Designing a minibinder against an FBP domain-containing protein

An arginine on one of the target's helices stood out at this site, meeting aspartates, a tyrosine and a tryptophan from the starting binder. The target was an FBP domain-containing protein from Leekyejoonella antrihumi, possibly a single domain of it, and the design was a 79-residue minibinder.

Target sequence: MIPLSENMIRDSFINATRGQTKRAELPDLSAPDWSSLDYFGWPDARRPLLAYVAMEIDDELVCVLLRKPESTSRRRILCAWCQDVHEGDSATFYVAPRAGASGRQGNTIGTVICSDFRCSANARRAPKITEMNSTDDAERQFWINLRVAELRDRSTRFIRQLMRD

Starting binder sequence: FKELKIKYLELFNKKFGDYLSLEVEYDEEYGDIWFFITRKFKDSDDEDELDKELNKNVNIWSEFGEDIGSSGLIDFNFQ

Here is the predicted structure of the unmutated complex.
Amino acid sequence: MIPLSENMIRDSFINATRGQTKRAELPDLSAPDWSSLDYFGWPDARRPLLAYVAMEIDDELVCVLLRKPESTSRRRILCAWCQDVHEGDSATFYVAPRAGASGRQGNTIGTVICSDFRCSANARRAPKITEMNSTDDAERQFWINLRVAELRDRSTRFIRQLMRD
Amino acid sequence: FKELKIKYLELFNKKFGDYLSLEVEYDEEYGDIWFFITRKFKDSDDEDELDKELNKNVNIWSEFGEDIGSSGLIDFNFQ
């Protein structure tokens, strides 16, 4: 994705109040490898139960506020976006306010996302032997390309559902 | 899917059935399972009260999602 600035992120929130947008803590935006990311997700350092996801949809930047529970999962749960399990604390249950009037009425949509927002890296990992029994580089790259396409499709679908009435 | 839906309804209703209702739908286009939960009460339009409601919803999702091991999608509606 394109490199993001603070103003780009703060101007792109669709499910947060002006106060929430202003109070959102941003990470070091010079640190990410932007070209390797399908979306940019980060926890709020000051408000640890809040997190944010920024994504390009139809060439427009969209940013959403997420809430997670205080407790971590006792199970290894599959991330709904990259459909993978990260070692250790794998995925986190999130809910987000819906955009617009529906969200202001308290309506929310939820899913499960990698707790460290590592989906782009997980989608690009080398396939395991149990997933693909081939050493041909072109076949392995095709498998990775399919996983990346599915990640983009599922993550975009969630954001579009959040935007819908 | 029919047998899985019955299991999800049983697990949900055991914990939440007295005050919440669940509908389960399968989205064939994306292969996703949707959980539609209806809640009766929203007390206020106040931003602080909406934050409390957001916290309630994430706790319900976490408890239910943990029980079923789900990576599905959940939709919370107020009546």

That arginine was target R157. Nearby, the binder's second helix lay across target strands carrying F93 and V95 and reached a loop containing S73, R74 and R75. The binder's third strand paired with the target backbone at T108 and G110. All structures and outcomes here were computed, with no experimental confirmation. Each variant was built on the best design so far, called the reference, and compared with it.

V58I altered a valine in the binder's second helix that rested against target R67, K68, P69, Y94 and V95. The variant was predicted to leave the binder less able to bind. Isoleucine kept most of those neighbours but lost Y94, and binder E47 came away from target T17. An extra carbon in an already snug spot may have nudged the helix.

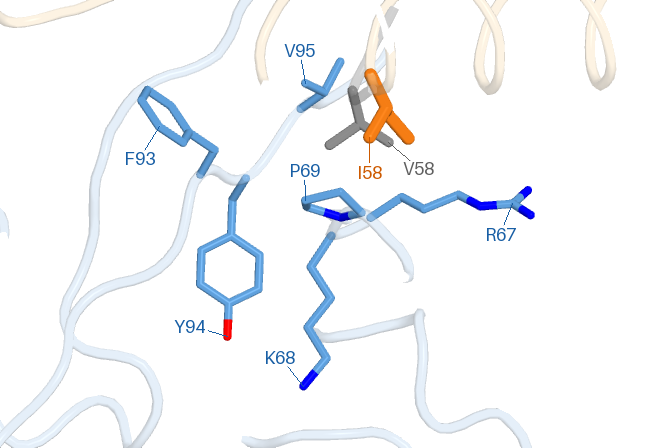
Binder V58I near target R67, K68, P69, Y94 and V95, with the old side chain gray, the new one orange and target residues blue. Dashes in these pictures mark polar contacts in a single prediction; the text goes by what most predictions agree on, which may be fewer bonds.

E66Y replaced a glutamate further along that helix, which hydrogen-bonded to target S73 and the backbone of R74, while its own backbone bonded to R75. In the model, the change seemed to hurt badly. Tyrosine lay against target S73, R75, I77 and F93 but made none of those bonds. A carboxylate accepts hydrogen bonds well, and the ring's surface contact was probably a poor trade for it.

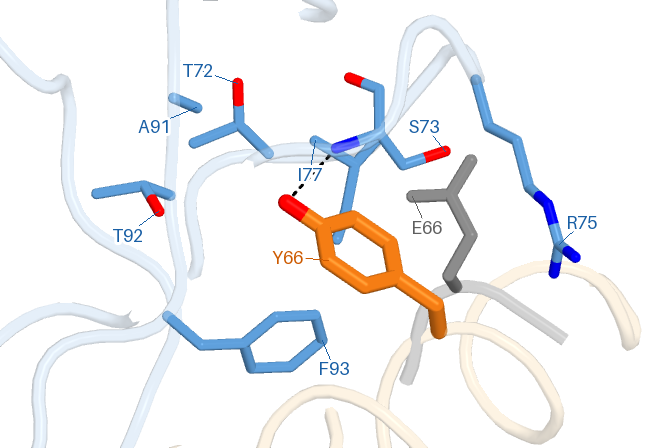
Binder E66Y beside target S73, R75, I77 and F93.

D27S changed an aspartate in the binder's first strand that formed a salt bridge with target R157. This variant was flagged as probably looser than the reference. Serine only grazed the arginine, and binder D32 also lost its salt bridge to target R154. Removing a negative charge likely weakened the pairing with this positive patch.

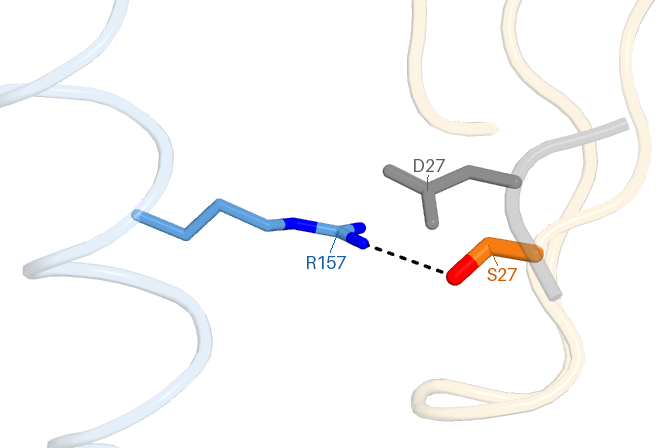
Binder D27S beside target R157.

N57T and I74F came together. Binder N57, in the second helix, hydrogen-bonded to target T108, and binder I74, in the third strand, touched and paired backbones with target G110. In silico, the pair lowered affinity. Threonine lost the bond, whereas phenylalanine kept the pairing and reached target F93. Either the missing bond or the bulkier ring could have been responsible.

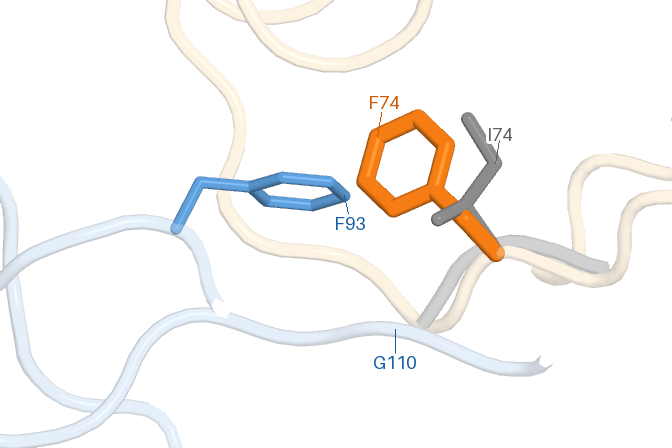
Binder I74F beside target F93 and G110.

N77S shortened a third-strand asparagine that only brushed target N107. Predicted affinity declined from the reference. Serine gained a hydrogen bond to target R98, but binder K42 left target Q105 and binder E47 lost its bond to target T17. The local contacts did not explain the decline, a reminder that a new hydrogen bond need not improve a design.

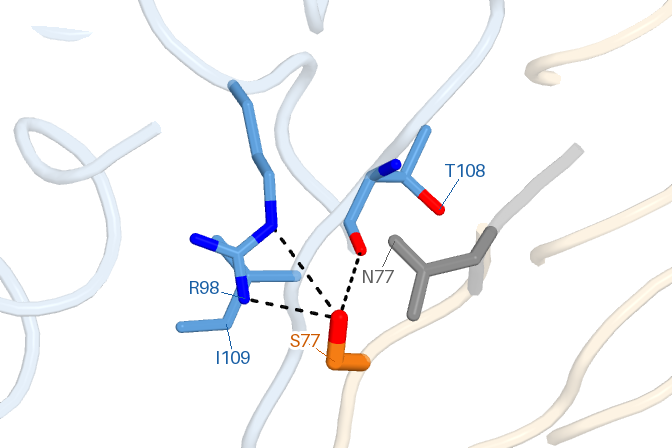
Binder N77S near target R98, T108 and I109, with the old binder laid onto the new pose.

I74V trimmed the binder isoleucine that lay against target G110 and paired with its backbone. The sequence containing it was predicted to bind more tightly and became the reference. Valine kept the same contacts, while binder W34 left target R157 and binder K42 left target Q105, so the contacts offered no clear explanation. Valine suits strands, and its smaller size may have let the paired backbones settle more comfortably.

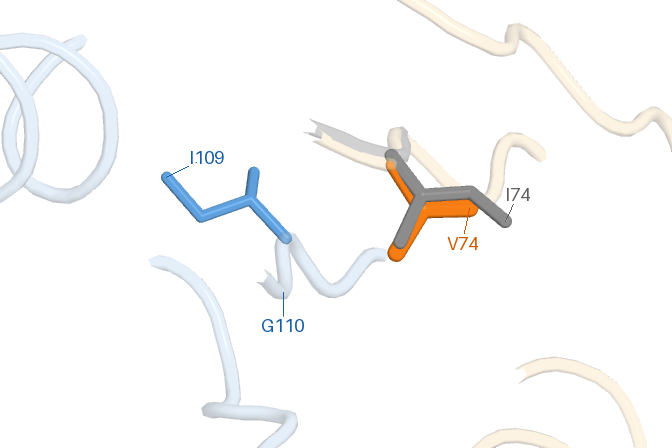
Binder I74V beside target I109 and G110.

N57M and E66L replaced the binder asparagine bonded to target T108 and the glutamate bonded to the target's S73–R75 loop. The variant was expected to leave the binder far less able to bind. Methionine found no lasting partner. Leucine touched target S73 and I77 and kept the backbone bond to R75, but its side chain could not hydrogen-bond. Losing polar anchors was the likely cause, though the cost could not be divided between the substitutions.

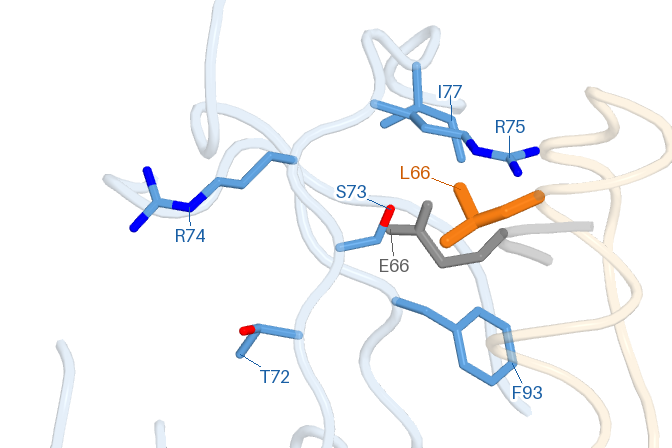
Binder E66L beside target S73, R74, R75, I77 and F93.

E66Y was next combined with G69D, changing the loop-bonded glutamate and a binder loop glycine that lightly touched target R75 and I77. The combination seemed to hurt predicted binding severely. Tyrosine retained only contact with target S73, the aspartate had no stable partner, and binder W61 lost its bond to the backbone of target T111. Since E66Y had fared very poorly alone, this said little about G69D.

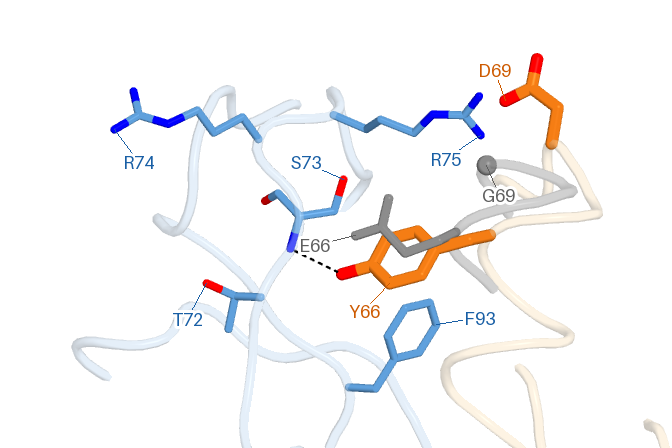
Binder E66Y and G69D, with target S73, R74, R75 and F93.

L50I exchanged a leucine in the binder's second helix that leaned on target R104. It was flagged as probably indistinguishable from the reference in binding and was not kept. Isoleucine made no persistent contact with the target, and binder F78 drew away from target G106. The contact with R104 apparently contributed little.

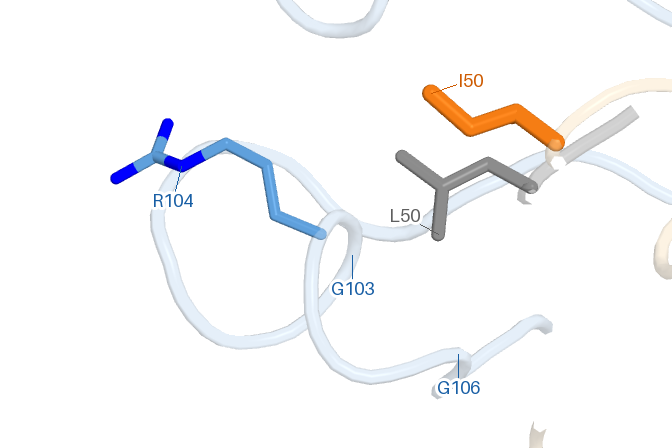
Binder L50I near target G103, R104 and G106.

N57E and F76I changed binder residues that both bonded to target T108, the asparagine through its side chain and the third-strand phenylalanine through its backbone. In silico, affinity fell sharply. Both bonds survived, but binder W61 lost its hold on target T111 and binder S62 left target F93. The helix may have shifted, although neither substitution could be singled out.

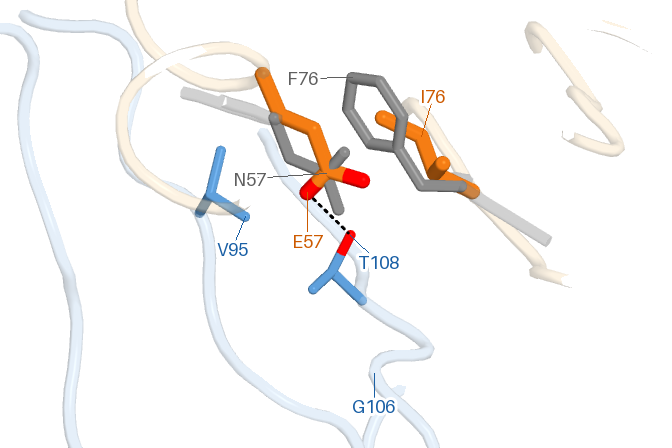
Binder F76I and N57E, with target V95, G106 and T108.

D75M removed a third-strand aspartate that formed a salt bridge with target R98. Computed affinity dropped below that of the reference. Methionine settled against target I109 instead, and binder W61 lost contact with target V95 and its bond to T111. Hydrophobic contact apparently could not replace the charge pair.

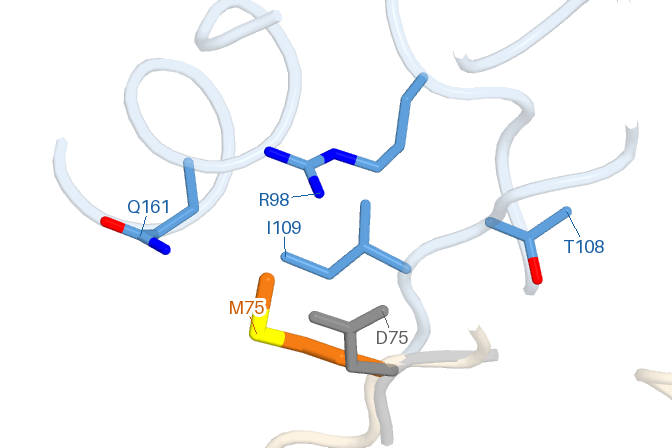
Binder D75M near target R98, T108, I109 and Q161.

D27Q returned to the binder aspartate paired with target R157. This sequence was predicted to bind more loosely. Glutamine scarcely reached the arginine, and the bridge from binder D32 to target R154 disappeared again. A short and a long neutral side chain had now behaved alike, pointing to charge as the important property.

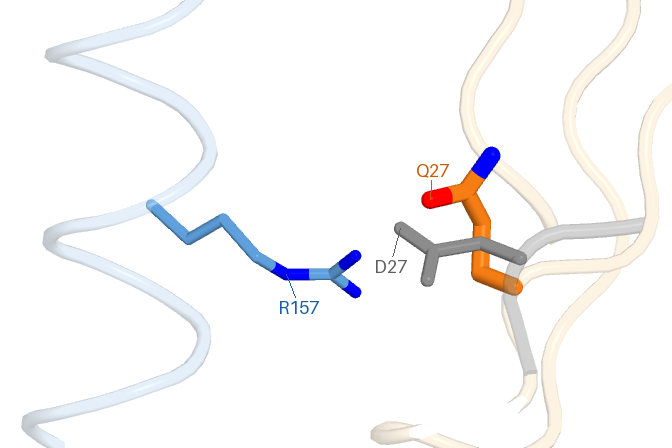
Binder D27Q beside target R157.

L73F and F76L both lay in the binder's third strand, where L73 touched target T111 and F158, and F76 paired backbones with target T108. The variant was predicted to leave the binder much less able to bind. The new phenylalanine met target R154, R157 and F158 but left T111, and the new leucine lost the backbone pairing. The strand was probably displaced, by either substitution or both.

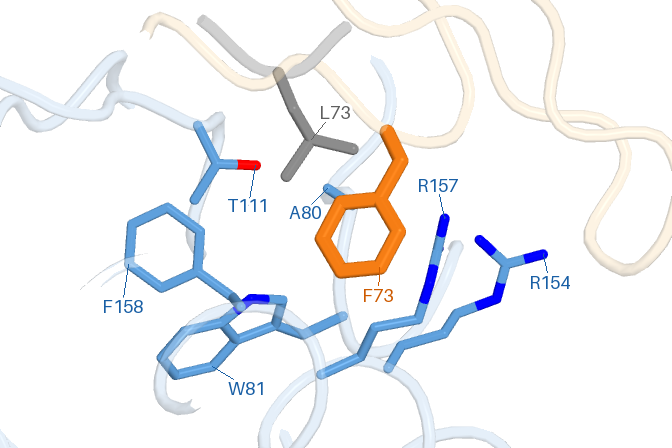
Binder L73F near target T111, R154, R157 and F158, with the old binder laid onto the new pose.

D67E and F76I changed a second-helix aspartate that grazed target R75 and the binder phenylalanine paired with target T108. Together they seemed to help predicted binding, and both were carried into the reference. The backbone of binder E67 bonded to target R75, while binder I76 kept the pairing and added a backbone bond to T108. Binder N57 also bonded to the backbone of target G106, and binder K42 regained target Q105. Better seating of helix and strand was plausible, but neither substitution was tested alone, and F76I had fared very differently alongside N57E.

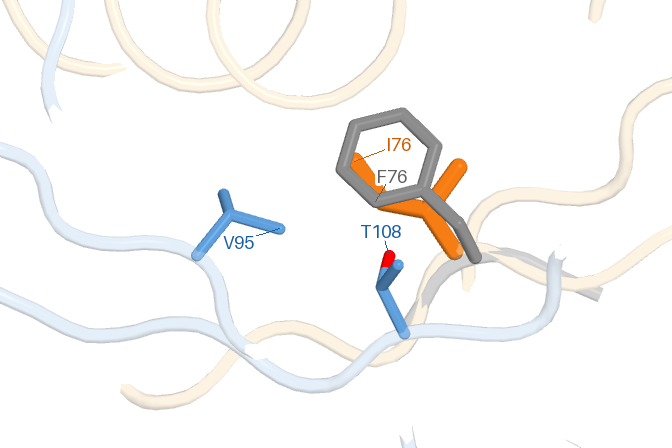
Binder F76I beside target V95 and T108.

E66F replaced the binder glutamate, which now bonded to target S73 and the backbones of both R74 and R75. It was flagged as probably far looser than the reference. Phenylalanine touched target S73 and R75 and kept its own backbone bond to R75, but the side-chain bonds vanished. As with tyrosine and leucine, bulk apparently could not stand in for the carboxylate.

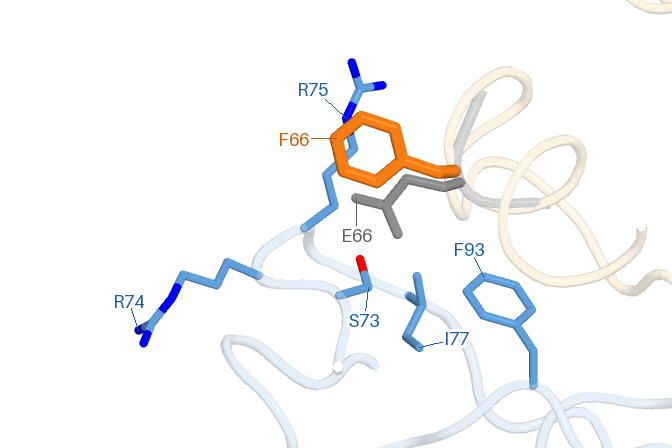
Binder E66F beside target S73, R74, R75, I77 and F93.

The best design overall carried D67E, I74V and F76I. It was predicted to bind far better than the starting design, with a confidently modelled interface.

Final binder sequence: FKELKIKYLELFNKKFGDYLSLEVEYDEEYGDIWFFITRKFKDSDDEDELDKELNKNVNIWSEFGEEIGSSGLVDINFQ

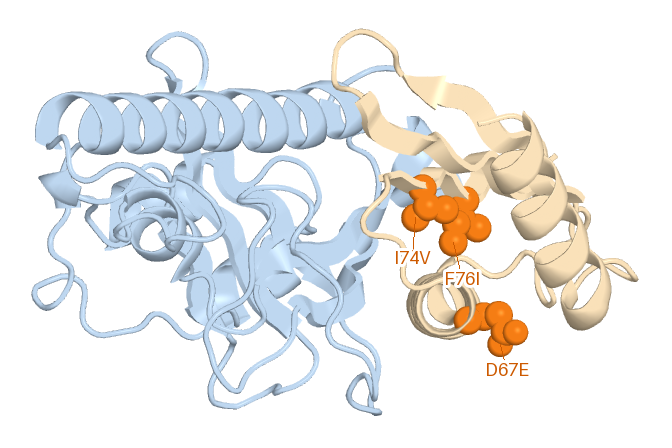
The final complex, with the target pale blue, the binder pale orange and side chains differing from the start as orange spheres.

The predictions favored, above all, glutamate at binder position 66 to hydrogen-bond with the target's S73–R75 loop, since every aromatic or aliphatic replacement came with a large loss. They also favored aspartates at binder positions 27 and 75, facing target R157 and R98, over the neutral residues tried. Binder D32 joined that charged pairing at target R154 and R157, though it was never varied.

Along the third strand, the predictions favored intact backbone pairing with target G110 and T108, using valine at binder position 74 and, in company with E67, isoleucine at 76. Variants with phenylalanine at 73 or 74 did worse, though each carried another substitution. In the helix, valine was preferred to isoleucine at binder position 58, position 50 accepted leucine or isoleucine, and the untested W61 covered target F93, V95, T111 and V112. Asparagine was the safer choice at binder positions 57 and 77, although 57 was never changed alone. Overall, the models favored compact hydrophobic side chains beside the target's strands, and argued against trading charged or hydrogen-bonding groups for bulk.